Nanobody substitutions against a Gudongella DUF1893 protein

The target is a DUF1893 domain-containing protein from Gudongella.

Target sequence: MDKLGIAKKYLYDNDLKLVVMKDGIPLAISTDRGIKPVYDVYTKELHHLEGAYIADRVTGKAAAMLLSEAGIKGIYTDLISDAAIEILEQYPILVEYKKRVPYILNREGNDMCPIEKISRRVDDVEGLIKGIEEFFVQVGTTRRGAR

Starting nanobody, numbered sequentially along the chain: QVQLQESGGGLVQAGGSLTLSCAVSGLTLSNVLMGWFRQAPGKEREFVAAIRTSSGTAYYTDSVKGRFTISRDNAKNTVFLQMNSLKPEDTAVYYCAADPSKRSIITTRVESYDYWGQGTQVTVSS

Co-folded model of the target and the binder:
């Protein structure tokens, strides 16, 4: 089983939403939805991403920007957006996915995901991080105790 | 100022049980990643289990899954490791560790935890 297949199997076997794997060892995992797990690994565990294999559930443009900048070797994901693929294809990254969509939808399925919208208006990872952090503040003040 | 103090270690026969406790001071367990690691003689410190204290979400290394349970009591600022069906291979010094960052991930890496206890010896005889 190749390294990307190992990460994919680990994701499903453990019912995870994200796994960061290097040399067959899971370095970070998450069961949380959204961009926060990828944001956390990028901003606080960046050295774990270099050369890593990622298994994810939903990969939009924001996740693709962070992970490609971090130097991952491969990603499997259940659902990927066109913009995410375009970013990842600019790098020597193995990409496997179950389903491709024009863009990531919000929870209701009637509009674009807020993070997908943010990623479209920024030019680089620095701008993206700022936009994501502003979003976290807005959600925190509007949806306190949402879990 | 943050201090982690483990207790509950000791000598137990194979198949037995122990409960380890980790008392935390200088840090409130509202949203902290708390972990247990262990180190057997001549080996590197390895991940055992971790819990996100806000949600109670826990993760276990494969060798202890189904036998060990990590839990927390935020009101008592304490984390526990219930160890059942103990094996000689579980013999190690067990360390409590804390990562007070507000991450959405559970990390298994020693270097990701900022605070450590002094350890408690668990010895499982055959």

All structures and binding effects described here come from computational predictions of the complex, not from measurements.

The first candidate has proline in place of Ser104 in the nanobody's CDR3. The serine hydrogen-bonds to the target's Ser30, Asp32 and Asp40 and rests against Lys36 and Pro37. Predicted binding is much weaker, with no reliable docked structure. Proline has neither a hydroxyl nor a backbone NH, so it probably cannot sustain this polar network.

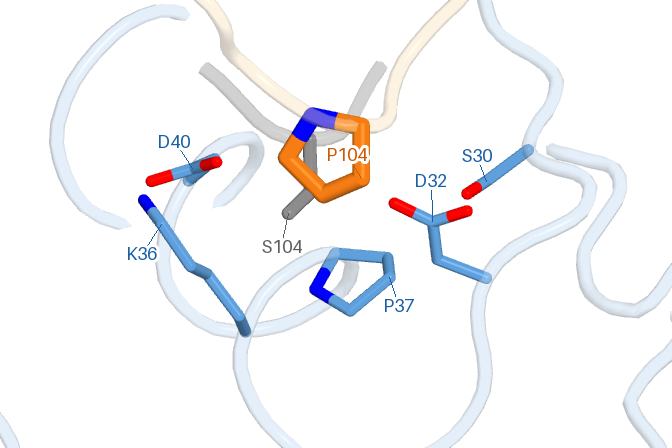
Proline in place of Ser104 near target Ser30, Asp32 and Asp40, with the old side chain gray, the new one orange and target residues blue. Dashes in these pictures mark polar contacts in a single prediction; the text follows the consensus of the predictions, so the two can differ.

Leucine in place of Arg103 changes a CDR3 residue that lies against the target's Asp40 and Lys44 and forms a salt bridge with Glu45. The result is a predicted gain, and this becomes the parent sequence. Leucine keeps the packing without the salt bridge. Removing a positive charge beside target Lys44 may outweigh the lost ion pair.

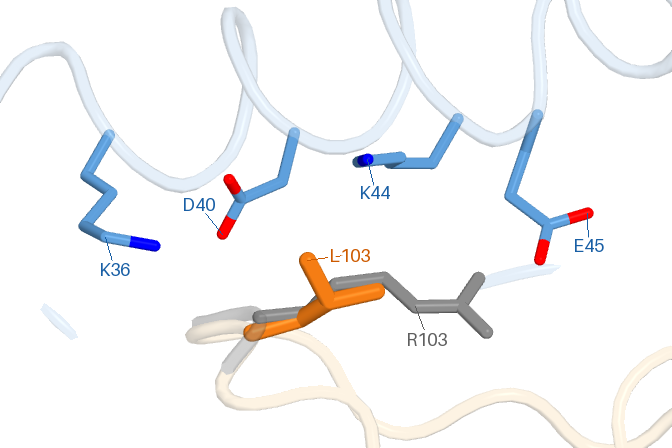
Leucine in place of Arg103, with target Asp40, Lys44 and Glu45.

Next come glutamine in place of Ser104 and lysine in place of Ile106. The serine bonds to target Ser30 and Asp40, while the isoleucine pairs backbone to backbone with target Ile29 and packs against it. Together they are predicted to diminish binding sharply, and the complex is uncertain. Crowding at 104 or charge at a hydrophobic contact could be responsible.

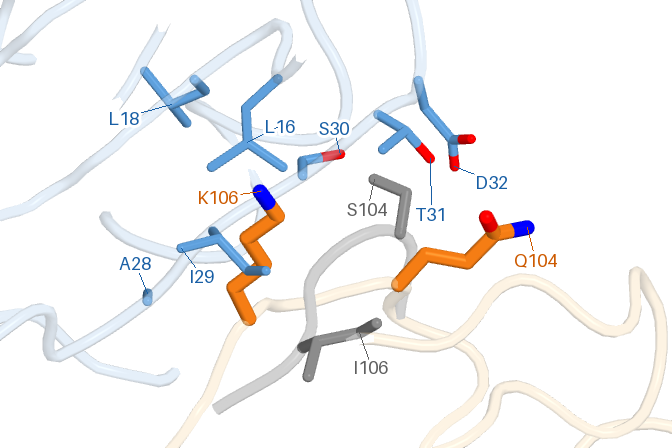
Glutamine in place of Ser104 and lysine in place of Ile106, overlaid on the parent's pose near target Ile29, Ser30 and Asp32.

Tyrosine in place of Thr107 alters a CDR3 residue that hydrogen-bonds to the backbone of target Leu27. The predicted loss is large, and no dependable pose emerges. The ring may be hard to accommodate in this parent's loop, though no contacts are available to confirm that.

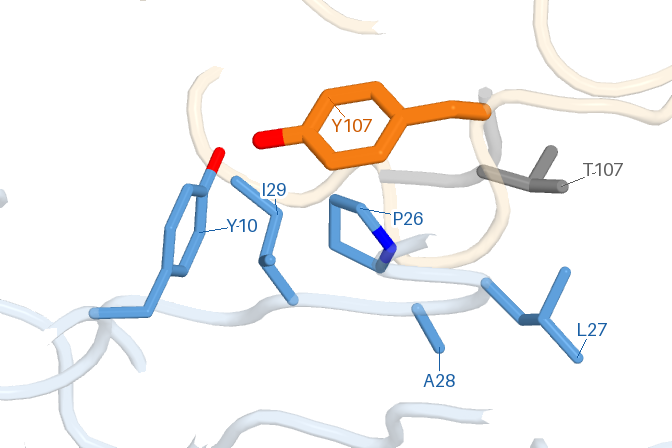
Tyrosine in place of Thr107, with target Leu27, Ala28 and Ile29.

In the nanobody's CDR1, lysine in place of Thr28 changes a residue with no consistent target contact. Predicted binding is essentially unchanged, and the parent sequence stays. The lysine makes no lasting contact either, which suggests this position lies outside the interface.

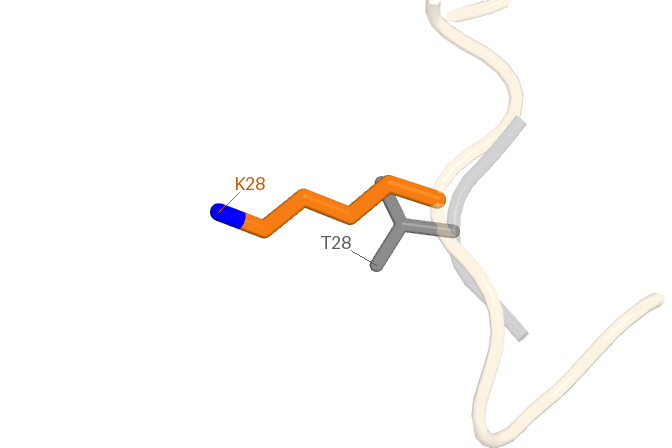
Lysine in place of the nanobody's Thr28, with no target residue near enough to draw.

Another candidate combines proline in place of Ile105 with valine in place of Ile106. Ile105 sits against Pro37 and Val41 in a target helix, and Ile106 against strand residue Ile29. Predicted binding is far weaker, without a credible pose. Both substitutions reduce hydrophobic bulk and proline constrains the backbone, but their effects cannot be separated.

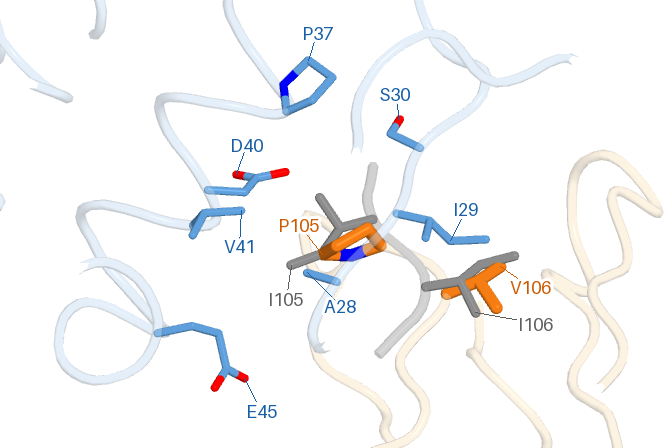
Proline in place of Ile105 and valine in place of Ile106, overlaid on the parent's pose near target Ile29, Pro37 and Val41.

Alanine in place of Ser104 is paired with isoleucine in place of Thr107. The old residues hydrogen-bond to the target, serine to Ser30 and Asp40 and threonine to the Leu27 backbone. A large predicted loss follows, with the nanobody's placement unresolved. Each substitution removes a hydroxyl, and either could be the cause.

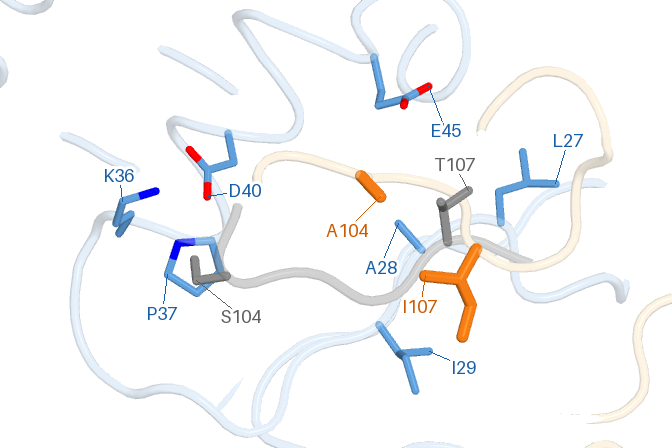
Alanine in place of Ser104 and isoleucine in place of Thr107, overlaid on the parent's pose near target Leu27, Ile29 and Asp40.

Tryptophan in place of Thr108 changes the CDR3 residue that hydrogen-bonds to the backbone of target Pro26. This is predicted to diminish binding greatly, leaving no trustworthy complex. A bulky indole probably cannot reproduce threonine's close fit against the strand.

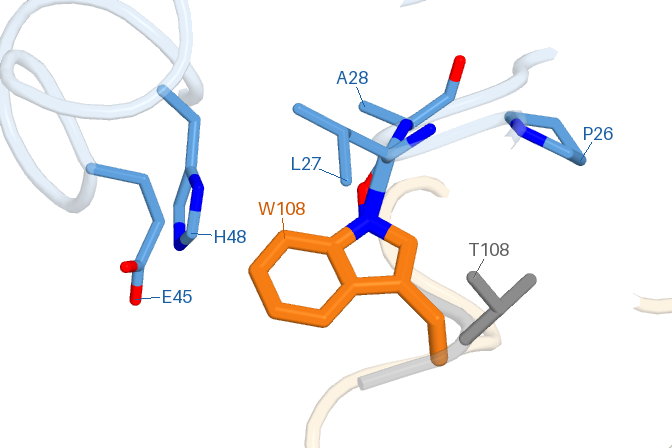
Tryptophan in place of Thr108, with target Pro26, Leu27 and His48.

Serine in place of Leu103 revisits the position resting on target Asp40 and Lys44. Predicted binding is much stronger, and the serine is carried forward. It hydrogen-bonds to target Asp40. Elsewhere, the nanobody's Asp99 gains a salt bridge and Ser101 a hydrogen bond with target Lys44, while its Arg109 forms a salt bridge with target Glu45. A small polar residue seems to suit this charged surface and let its neighbors approach.

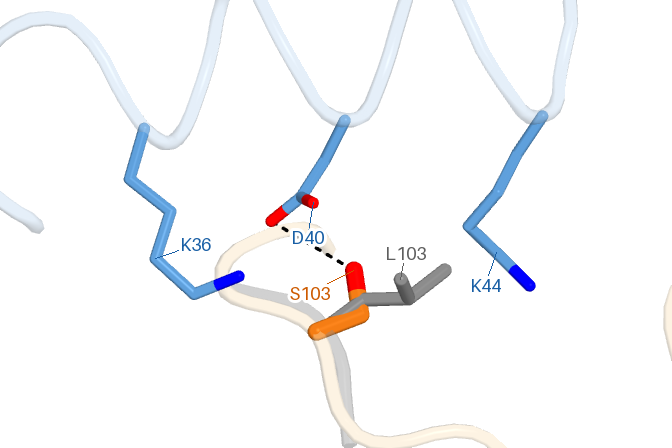
Serine in place of Leu103, with target Lys36, Asp40 and Lys44.

Leucine in place of Lys102 comes with isoleucine in place of Ser103. The lysine only grazes target Lys36, and the serine bonds to Asp40. The pair brings a large predicted loss. Leu102 now lies against target Lys44 and Glu45, and Ile103 against Lys36. The nanobody's Asp99 loses its salt bridge, Ser101 trades its Lys44 hydrogen bond for a backbone one, and Ser104 leaves target Asp32. The loop appears to shift, exchanging useful polar contacts for poorly matched packing.

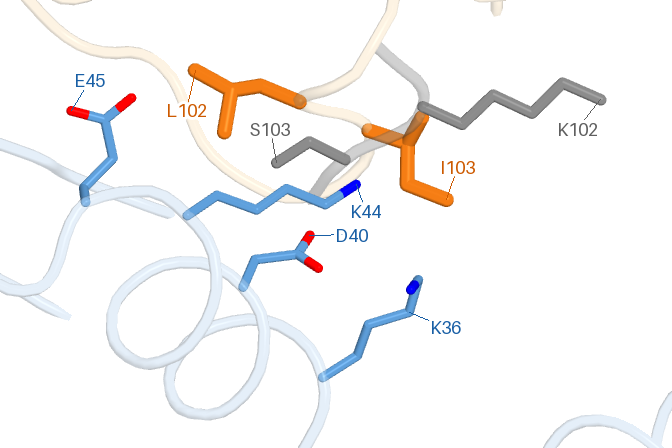
Leucine in place of Lys102 and isoleucine in place of Ser103, with target Lys36, Asp40, Lys44 and Glu45.

The next candidate has valine in place of Thr57, in CDR2, and tyrosine in place of Thr107. Thr57 touches and hydrogen-bonds to target Thr31, while Thr107 bonds to target Glu45 and the Leu27 backbone. The combination is predicted to boost binding and becomes the parent sequence. Val57 only brushes target Thr31, but Tyr107 packs against target Ala28, Lys44, Glu45 and His48. The nanobody's Ile105 also reaches target Ala28. Target Lys44 bonds to the Ser112 backbone instead of Ser101, and Ser104 now bonds to target Ser30 through its side chain while leaving Lys36.

The ring plausibly helps by bridging the target's strand and helix, although neither substitution is isolated here. Since the same tyrosine gave a predicted loss earlier, its fit may depend on Ser103, Val57 or both.

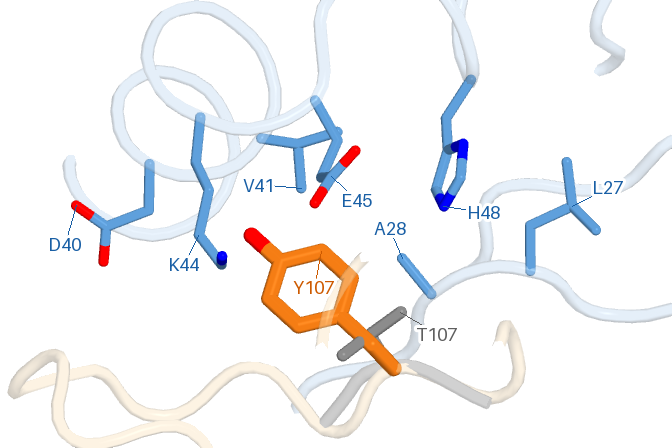
Tyrosine in place of Thr107, with target Ala28, Lys44, Glu45 and His48.

Glutamate in place of Ser104 accompanies valine in place of Ile106. The serine bonds to target Ser30 and touches Asp32, and the isoleucine lies along Ile29. Predicted binding is far weaker. Glu104 puts negative charge beside target Asp32, and Val106 keeps the backbone bond to Ile29 but not the packing. The nanobody's Tyr107 also loses target His48. Repulsion and reduced packing may both contribute.

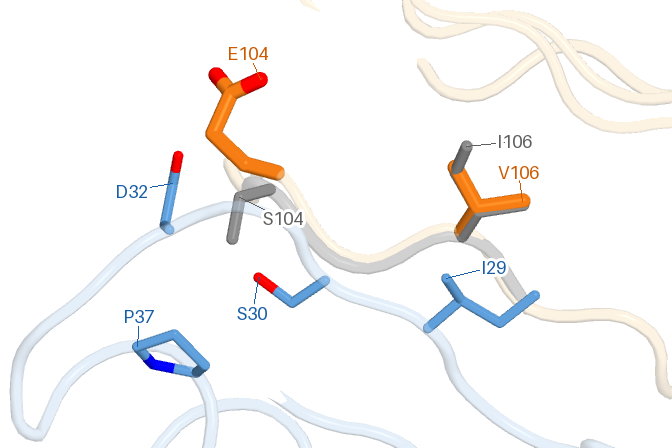
Glutamate in place of Ser104 and valine in place of Ile106, with target Ile29, Ser30 and Asp32.

Serine in place of Thr108 alters a residue bonded to the backbones of target Pro26 and Leu27. The predicted loss is large, with no well-defined complex. Serine retains the hydroxyl, so threonine's methyl branch may be what holds this segment in shape.

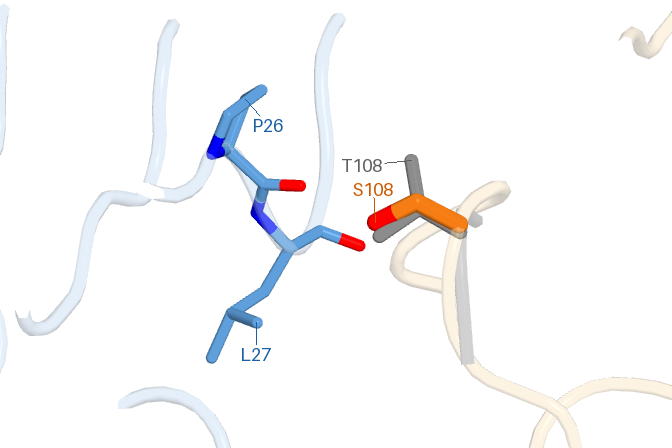
Serine in place of Thr108, overlaid on the parent's pose beside target Pro26 and Leu27.

Leucine in place of Ile105 changes the side chain nestled against target Ala28, Pro37 and Val41. This is predicted to diminish binding severely, and docking becomes unreliable. The two residues are isomers, which suggests that this site depends on shape as well as hydrophobicity.

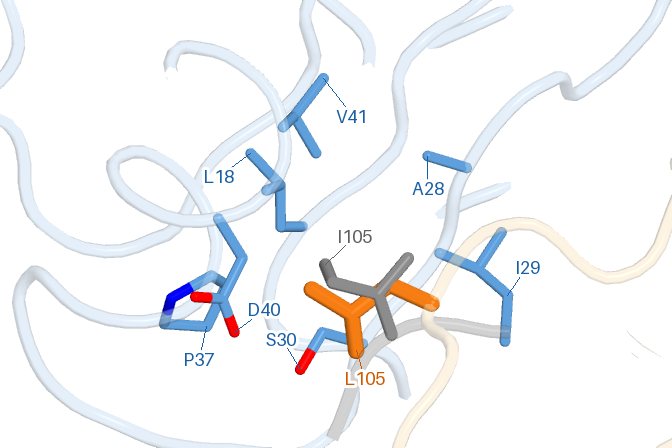
Leucine in place of Ile105, with target Ala28, Pro37 and Val41.

Phenylalanine in place of Tyr107 is combined with serine in place of Thr108. The tyrosine contacts target Ala28, Lys44, Glu45 and His48, and the threonine bonds to Pro26 and Leu27. Predicted binding is much weaker, without a convincing pose. Ser108 alone has that effect, so this says little about the tyrosine's hydroxyl.

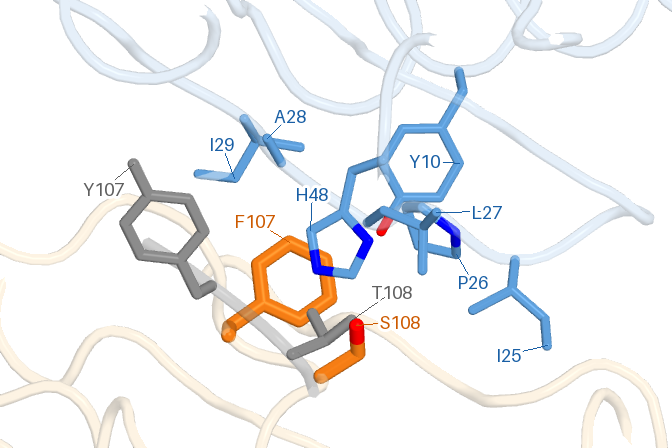
Phenylalanine in place of Tyr107 and serine in place of Thr108, with target Pro26, Leu27, Ala28 and His48.

Leucine in place of Tyr107 is tried alone, at the position spanning target Ala28, Lys44, Glu45 and His48. A large predicted loss results, and no reliable arrangement is found. Leucine probably offers neither tyrosine's reach nor the hydrogen bonding of the earlier threonine.

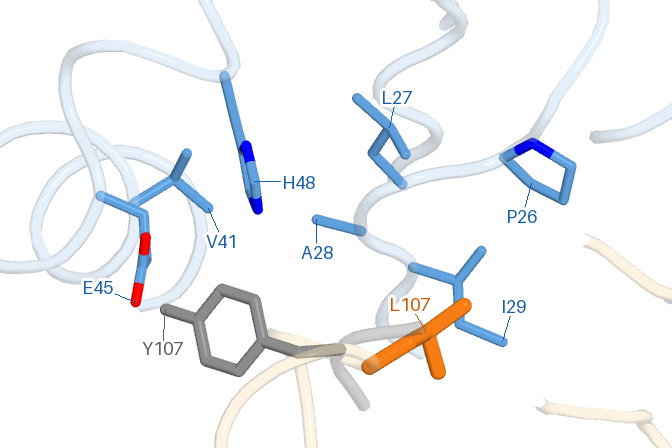
Leucine in place of Tyr107, with target Ala28, Glu45 and His48.

Glutamine in place of Ile105 returns to the contact with target Ala28, Pro37 and Val41. Predicted binding is far weaker, and the pose is uncertain. A flexible polar amide is likely a poor match for this nonpolar patch.

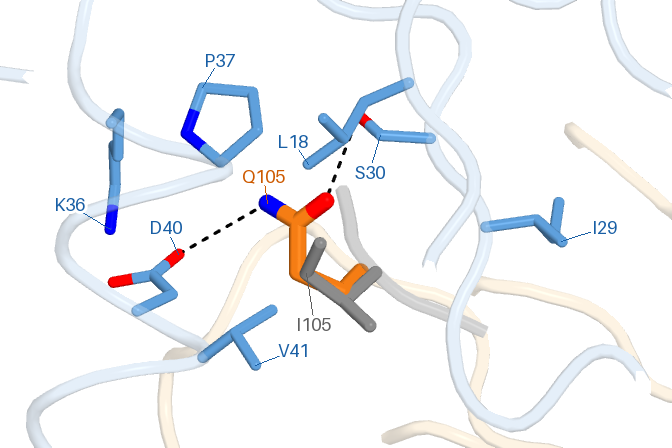
Glutamine in place of Ile105, with target Ile29, Pro37 and Val41.

The best design has valine in place of Thr57, serine in place of Arg103 and tyrosine in place of Thr107. Its interface is confidently modelled, and its predicted binding is much stronger than the starting nanobody's.

Final sequence: QVQLQESGGGLVQAGGSLTLSCAVSGLTLSNVLMGWFRQAPGKEREFVAAIRTSSGVAYYTDSVKGRFTISRDNAKNTVFLQMNSLKPEDTAVYYCAADPSKSSIIYTRVESYDYWGQGTQVTVSS

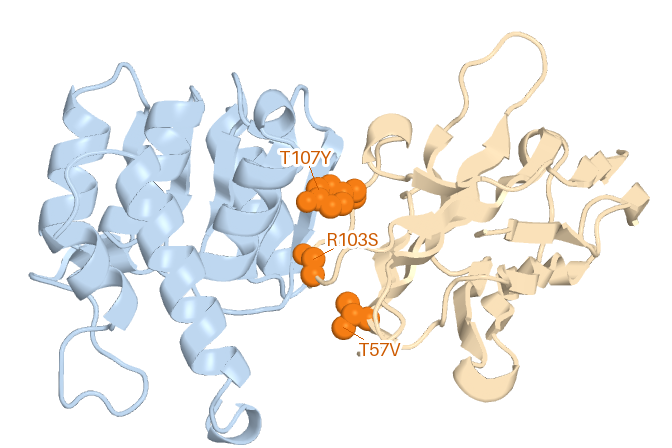
The whole final complex, with the target pale blue, the nanobody pale orange and side chains that differ from the start as orange spheres.

The predictions favor a CDR3 that pairs with the target's strand around Leu27 to Ile29 while covering the neighboring helix. Its core is Ile105 against target Ala28, Pro37 and Val41, Ile106 along target Ile29, and Thr108 bonded to target Pro26 and Leu27. All are branched at the beta carbon, and even close substitutes at 105 and 108 bring large predicted losses. Nanobody position 103 does best with a small polar residue facing target Asp40, and 104 with serine near target Ser30 and Asp32. Tyrosine at 107 is favored in the company of Ser103 and Val57.

Around this core, the nanobody's Asp99 pairs with target Lys44, and Arg109, Glu111 and Ser112 meet target His48. Its Tyr59 and Lys65 bond to target Tyr10 and Asn14, respectively, though none of these supporting positions is varied. The predictions argue against proline at 104, negative charge beside target Asp32, hydrophobic residues at both 102 and 103, leucine at 107, and changes to the shape or polarity of the core.